Mutating a nanobody against an ASCH domain protein

The target is an ASCH domain-containing protein from Rhodobacterales. Its site spans helices, strands and loops, mixing basic side chains with hydrophobic patches.

Target sequence: MTNRHKMTFVNPTFHPGLNITVRHGDKWARLARIGDLIEIDGPEGVISAPVAGLLHCAEIADIPDGIMALEHDTDARNHTGLRRILDDIYGPTDSGLREVTVVFLTIE

Starting nanobody: QVQLVETGGGLVQAGGSLRLSCATSGFTISDYEMGWYRQAPGKERELVASILRLDITDYADSVKGRFTISRDNAKNTISLEMNSLKPDDTAVYYCNIIPDSRRGPLNWGQGTQVTVSS

Modelled complex:
């Protein structure tokens, strides 16, 4: 069954082809499946992008560098920048480690 | 316009319970990941509970097993049931949408004060 989900992107900077977005925790890994459609609600309207993959990591540092390069937000294309952005959104963690889910999206 | 109004805070003794409520307007809460945050004096605001579509939830380790987030889509409200409260839970509690990016200001409500005495 293909499901539809909504994600809010305040300042999306998608490039054509494969992008990632990184979310705190494992909720998106429990909710989404490959082939599901993400309705991207951005400043230029709503577009749909299929989920091309999911990667659940126990810590931001576990995300391979090559995958980091696919982040739509250039400020998040390295582990330090991503951690800062996620700390701003979610608040810092007590441990300093942050469980994350990487959602791969195909953008036309 | 988006509005978020937190209620239900108060003074409670350690071990007690409170139920917070977040009345929302200007958007459909079932479409978004929603969260409860708290901010103690001198500390950064931190996410303590979140809820996603299909009622998939997550909790900070410090509150897991004691707090329960829920939502009522018909009333456009988000709730936080807090049990076994500790003095360390003392903070102003806020609800909000959890966005992908914090670029641009988040529209925070005034919050609701929770004070847990020993």
């Amino acid at each position: 069954m293909t499901n539809r989900h909504k994600m809010t992107f305040v300042n999306p900077t998608f490039h054509p082809g494969l992008n990632i977005t990184v979310r705190h925790g494992d909720k998106w890994a429990r909710l989404a499946r490959i082939g599901d459609l993400i309705e991207i609600d951005g400043p230029e309207g709503v577009i749909s992008a299929p989920v091309a993959g999911l990667l659940h990591c126990a810590e931001i540092a576990d995300i391979p560098d090559g995958i980091m390069a696919l982040e739509h937000d250039t400020d998040a294309r390295n582990h330090t920048g991503l951690r800062r952005i996620l700390d701003d959104i979610y608040g810092p963690t007590d441990s300093g480690l942050r469980e994350v889910t990487v959602v791969f999206l195909t953008i036309e | 316009q988006v509005q978020l109004v937190e209620t239900g805070g108060g003074l409670v003794q350690a071990g007690g319970s409170l139920r917070l409520s977040c009345a929302t307007s200007g958007f459909t809460i079932s479409d978004y990941e929603m969260g409860w945050y708290r901010q103690a004096p001198g500390k950064e605001r931190e996410l303590v509970a979140s809820i996603l579509r299909l009622d998939i939830t997550d909790y900070a380790d410090s509150v897991k097993g004691r707090f329960t987030i829920s939502r009522d889509n018909a009333k456009n409200t988000i709730s936080l049931e807090m049990n076994s409260l500790k003095p360390d839970d003392t903070a102003v509690y806020y609800c909000n949408i959890i966005p992908d990016s914090r670029r641009g200001p988040l529209n925070w409500g005034q919050g609701t004060q929770v004070t847990v005495s020993s």

Numbering is sequential along each chain, without an antibody scheme. Initially, the binder's CDR1 meets target Lys6 and Lys27, CDR2 covers the helix bearing Lys27, Arg30 and Leu31, CDR3 reaches the loop around Thr8, and the framework rests against Tyr90. All structures and effects here are computed predictions, untested by experiment. Each mutant is built on the template, the best design so far.

1. What does Thr57→Asp do, where the binder's backbone hydrogen-bonds to target Arg30? It is predicted to weaken binding, and the template stays. No reliable pose emerges, so contacts cannot explain the loss.

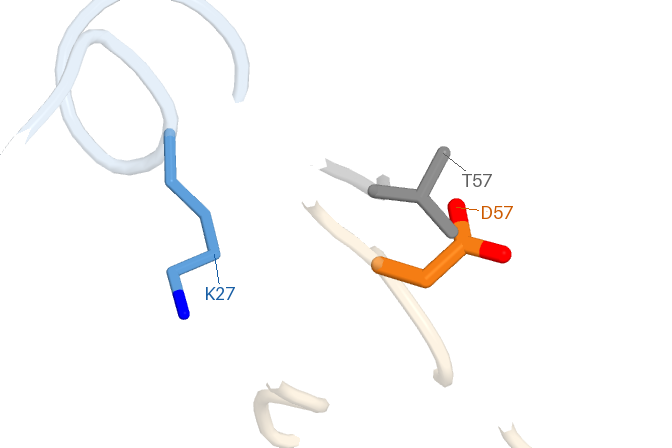
Thr57→Asp is shown near target Lys27, with the old side chain gray, the new orange and target residues blue. Each close-up shows one of several predicted models, with close polar atoms joined by dashes; a bond that most other predictions lack is treated as absent in the text.

2. How about Glu33→Leu + Thr57→Met + Ile98→Leu? Glu33 forms a salt bridge with target Lys27, Thr57 bonds to Arg30, and Ile98 lies against Tyr90. Predicted binding is weaker, and the mutant is dropped. Its placement is uncertain; losing the charge pair may contribute.

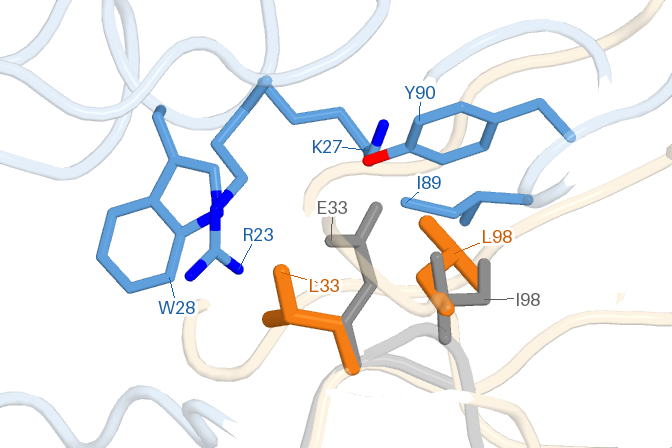
Glu33→Leu + Ile98→Leu are overlaid near target Lys27, Trp28 and Tyr90.

3. What follows from Arg102→Leu, in a CDR3 residue that grazes target Ile85 and Ile89? The mutant is predicted to bind more tightly and becomes the template. Leucine settles against Ile89, plausibly suiting that hydrophobic surface. Elsewhere, binder Asp58 gains a hydrogen bond to target His24, while framework bonds to Ile89 and Tyr90 disappear.

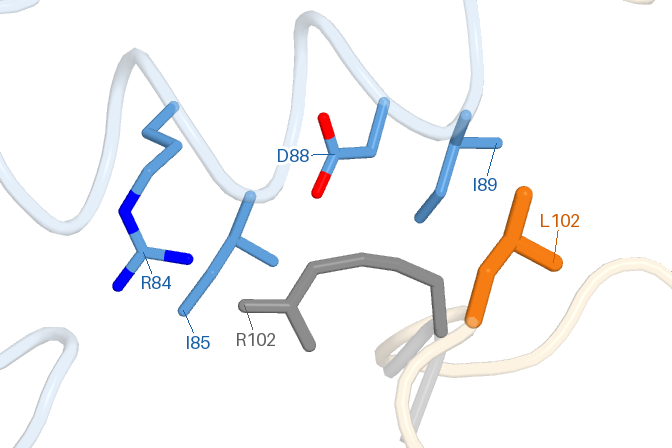
Arg102→Leu appears beside target Ile85 and Ile89.

4. And Arg53→Leu, where arginine hydrogen-bonds to target His5 and the Arg4 backbone and touches Leu31? Predicted binding is far weaker, so arginine stays. The model cannot place this mutant confidently; the position may prefer a polar side chain.

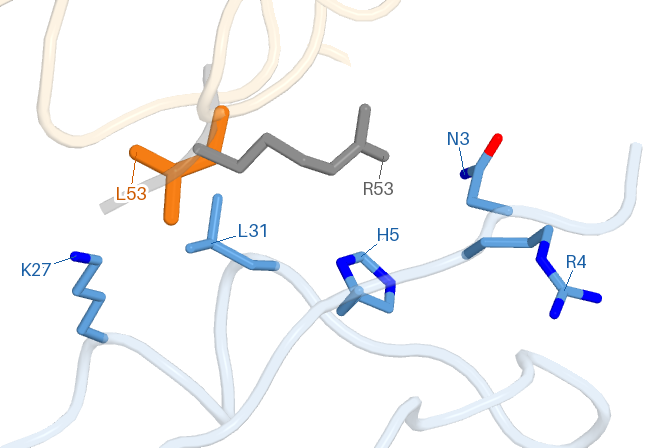
Arg53→Leu is drawn with target Arg4, His5 and Leu31.

5. What happens with Asp31→Glu + Ser50→Leu + Arg103→Gln? Asp31 pairs with target Lys6, Ser50 brushes Lys27, and Arg103 pairs with Asp73 and Asp75. The mutant is far inferior by the score and is discarded. Without a dependable pose, lost salt bridges or crowding near Lys27 are only possibilities.

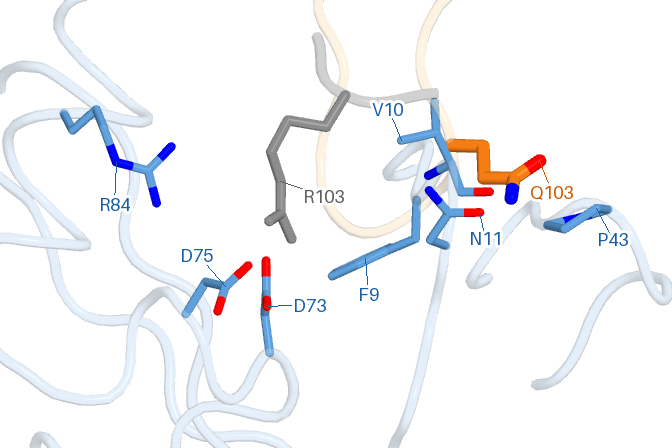
Arg103→Gln is overlaid near target Asp73, Asp75 and Arg84.

6. What of Thr57→Asp + Pro99→Gly? Thr57 now only skims target Lys27 and Arg30, while Pro99 rests on Thr8 and Val10. The pair is predicted to strengthen binding, and both mutations are kept. Asp57's backbone bonds to Arg30, Gly99 scarcely meets Ile89, and the framework bonds to Ile89 and Tyr90 return. Since Asp57 alone fared worse earlier, its effect seems to depend on context, perhaps a more flexible CDR3.

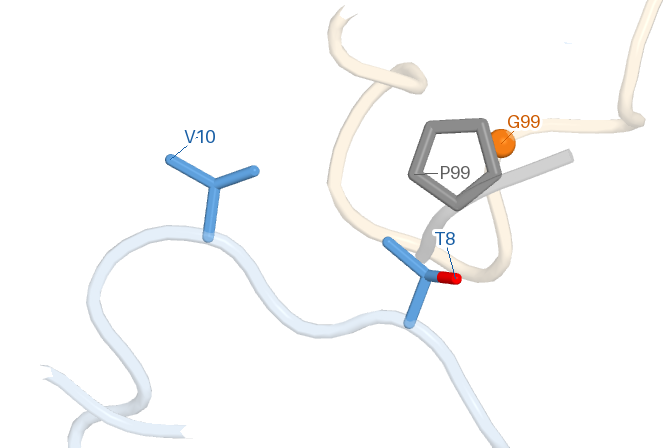
Pro99→Gly appears beside target Thr8 and Val10.

7. How does Ile56→Met + Asp58→Trp fare? Ile56 covers target Lys27, Arg30 and Leu31; Asp58 touches Lys27 near the target's acidic Asp26 and Glu99. The mutant is predicted to bind far more weakly, and the template stands. No convincing pose forms, possibly because the new side chains fit poorly against the helix.

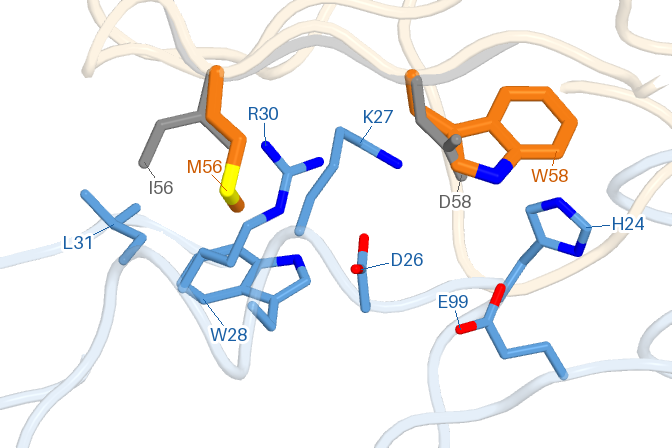
Ile56→Met + Asp58→Trp are overlaid near target Asp26, Lys27 and Arg30.

8. What about Leu54→Ser + Leu102→Tyr? Leu54 contacts target Leu31, and Leu102 now lies against Val10 and His72. Predicted binding is much weaker, and neither is adopted. The pose is unresolved; losing hydrophobic contact may matter, but neither mutation is isolated.

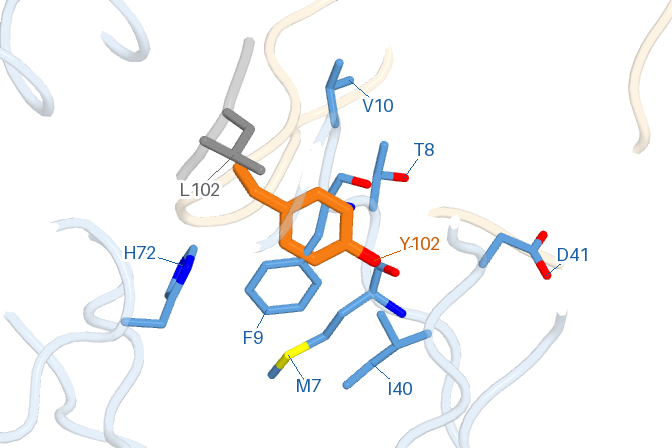
Leu102→Tyr is overlaid near target Val10 and His72.

9. Where does Glu33→Val + Asp58→Tyr + Ser101→His lead? Glu33 pairs with target Lys27 and hydrogen-bonds to Trp28, Asp58 touches Lys27, and Ser101 grazes the surface around Arg23. The combination is predicted to weaken binding greatly and is set aside. It has no trustworthy pose; removing both acids beside Lys27 is a plausible cause.

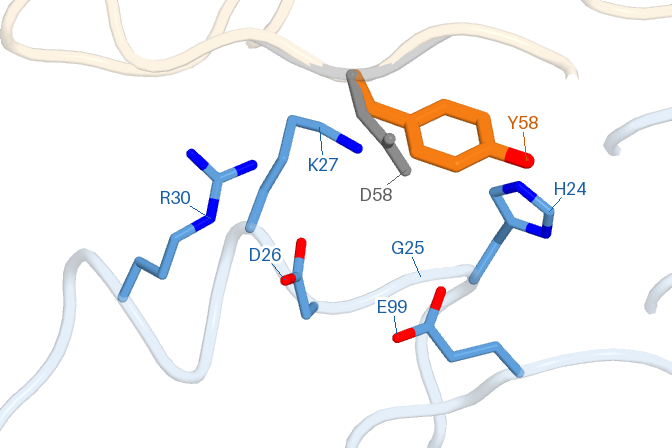
Asp58→Tyr is overlaid near target His24, Asp26 and Lys27.

10. What does Leu52→Tyr + Asp57→Trp + Asp58→His bring? Leu52 nestles against target Lys27, Trp28 and Leu31, Asp57 bonds to Arg30, and Asp58 touches Lys27. By the score, this mutant is far inferior, so the template holds. The binder shifts: Tyr52 lacks the Trp28 contact, Trp57 lies on Lys27 and Arg30, and His58 reaches Tyr90. Binder Glu33 also loses its bond to Trp28, suggesting that the larger rings disrupt the fit around the helix.

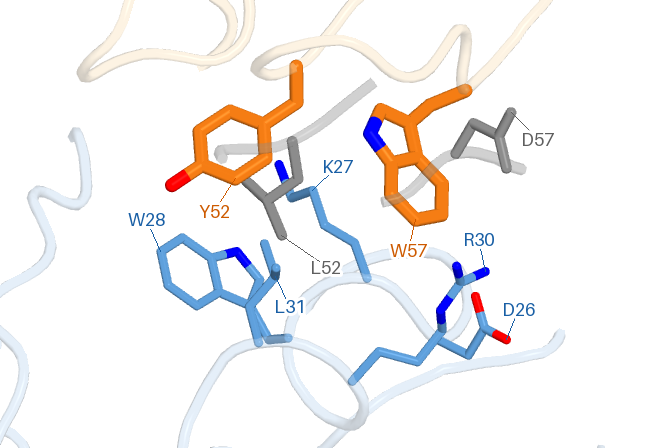
Leu52→Tyr + Asp57→Trp appear with target Lys27, Trp28 and Arg30.

11. And Asp57→His + Gly99→Asn, replacing a residue whose backbone bonds to target Arg30 and another that brushes Ile89? Predicted binding is far weaker, and both are dropped. With no reliable placement, the cause remains open.

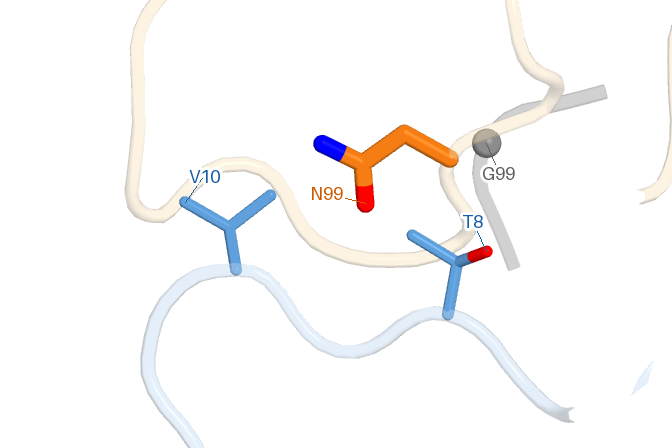
Gly99→Asn is drawn with target Thr8 and Val10.

12. What comes of Arg53→Asp + Gly99→Arg + Arg103→Pro? Arg53 now rests on target Leu31, Gly99 skims Ile89, and Arg103 grazes Val10 and Ile89. Predicted binding is stronger, and all three enter the template. Asp53 still meets Leu31, while Pro103 makes no lasting contact. Arg99 lies along target Arg23 and Ile89 and hydrogen-bonds to Thr8, Tyr90 and the Val22 backbone. That network may outweigh repulsion from Arg23 and the loss of binder Asp31's salt bridge, though its contribution is not isolated.

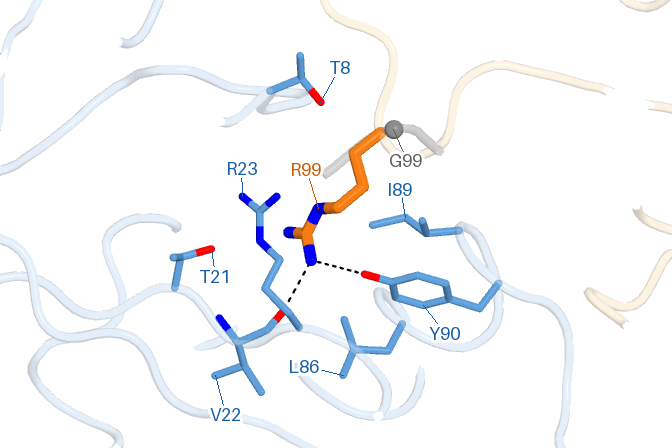
Gly99→Arg appears among target Val22, Arg23, Ile89 and Tyr90.

13. How does Asp57→Glu + Ser101→Asp compare, when Asp57 bonds to target Arg30 and Ser101 hardly reaches Phe9? The mutant is predicted to bind much more weakly and is discarded. Glu57 keeps the backbone bond, and Asp101 contacts target Phe9 and Val10, so the contacts do not explain the drop.

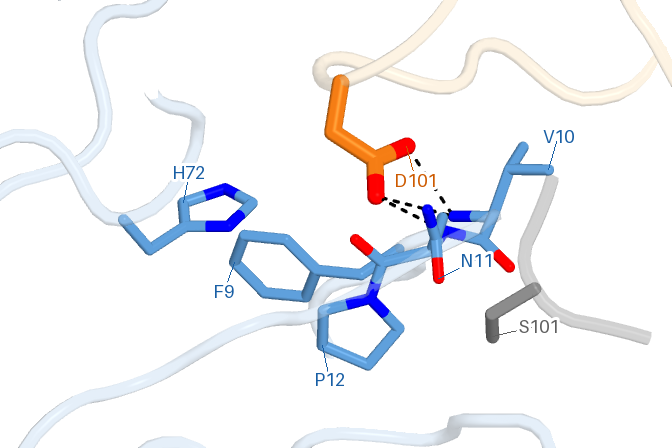
Ser101→Asp is overlaid near target Phe9 and Val10.

14. What about Ser101→Arg, at the same light contact with target Phe9? Predicted binding is essentially unchanged, so serine stays. Arginine forms salt bridges with target Asp73 and Asp75, but framework contacts with Ile89, Tyr90 and Pro92 are lost as others form. Gains and losses may cancel.

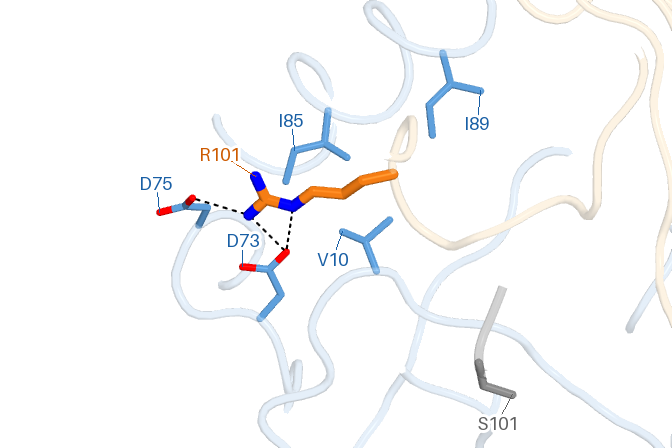
Ser101→Arg is overlaid near target Asp73, Asp75 and Ile85.

15. What follows from Tyr32→Trp + Ser50→Arg + Arg99→Gly? Tyr32 lies against target Lys6 and Thr8, Ser50 hydrogen-bonds to Lys27, and Arg99 links Thr8, Val22 and Tyr90. The mutant is far inferior by the score, leaving the template unchanged. Its pose is uncertain. Glycine cannot supply arginine's side-chain bonds, and Arg50 might repel Lys27.

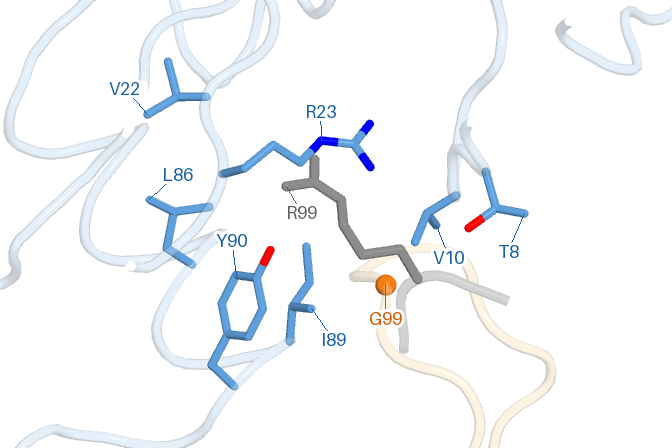
Arg99→Gly is overlaid near target Val22, Arg23 and Tyr90.

16. How does Ile98→Leu + Leu102→Tyr fare? Ile98 touches target Tyr90 and bonds through its backbone to Thr8; Leu102 now lacks a steady partner. The pair is predicted to strengthen binding and is kept. Leu98 stays on Tyr90, while Tyr102 makes a backbone bond with target Phe9 and rests against Pro12, Gly42 and Pro43. Binder Asp57 also gains a salt bridge to Arg30. Aromatic rings often sit well on prolines, which may help, but both mutations appeared in inferior mutants, so context probably matters.

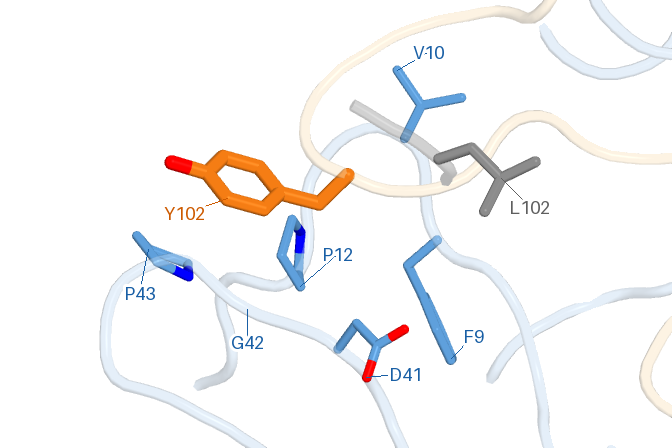
Leu102→Tyr is overlaid near target Phe9, Pro12 and Pro43.

This last mutant is the best overall and is predicted to bind far more tightly than the start. It carries Arg53→Asp + Thr57→Asp + Ile98→Leu + Pro99→Arg + Arg102→Tyr + Arg103→Pro.

Final nanobody: QVQLVETGGGLVQAGGSLRLSCATSGFTISDYEMGWYRQAPGKERELVASILDLDIDDYADSVKGRFTISRDNAKNTISLEMNSLKPDDTAVYYCNILRDSYPGPLNWGQGTQVTVSS

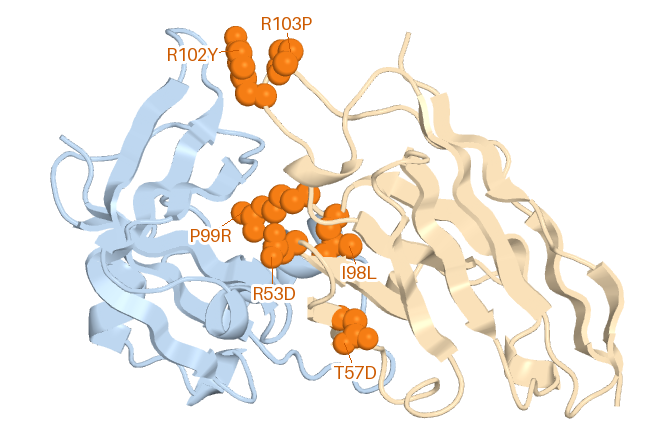
The final complex shows the target in pale blue and the binder in pale orange, with side chains that differ from the start as orange spheres.

What, then, does this target want? Around its Lys27 helix, the predictions favor acidic binder residues at 33, 57 and 58, a small polar Ser50, and aliphatic Leu52 and Ile56. In CDR3 they favor an aliphatic residue at 98 against target Tyr90, a long hydrogen-bond donor at 99 reaching Val22 and Tyr90, and, in that setting, tyrosine at 102 against the target's prolines. Binder Tyr32 covers target Lys6 and Thr8, while framework Tyr37 supports the contact with Tyr90.

The predictions disfavor bulky replacements at binder positions 50, 52 and 58, hydrophobic residues at 33 or 53, and Glu57 together with Asp101. Most of these preferences come from combined mutations, so they apply more securely to the combinations than to any single residue.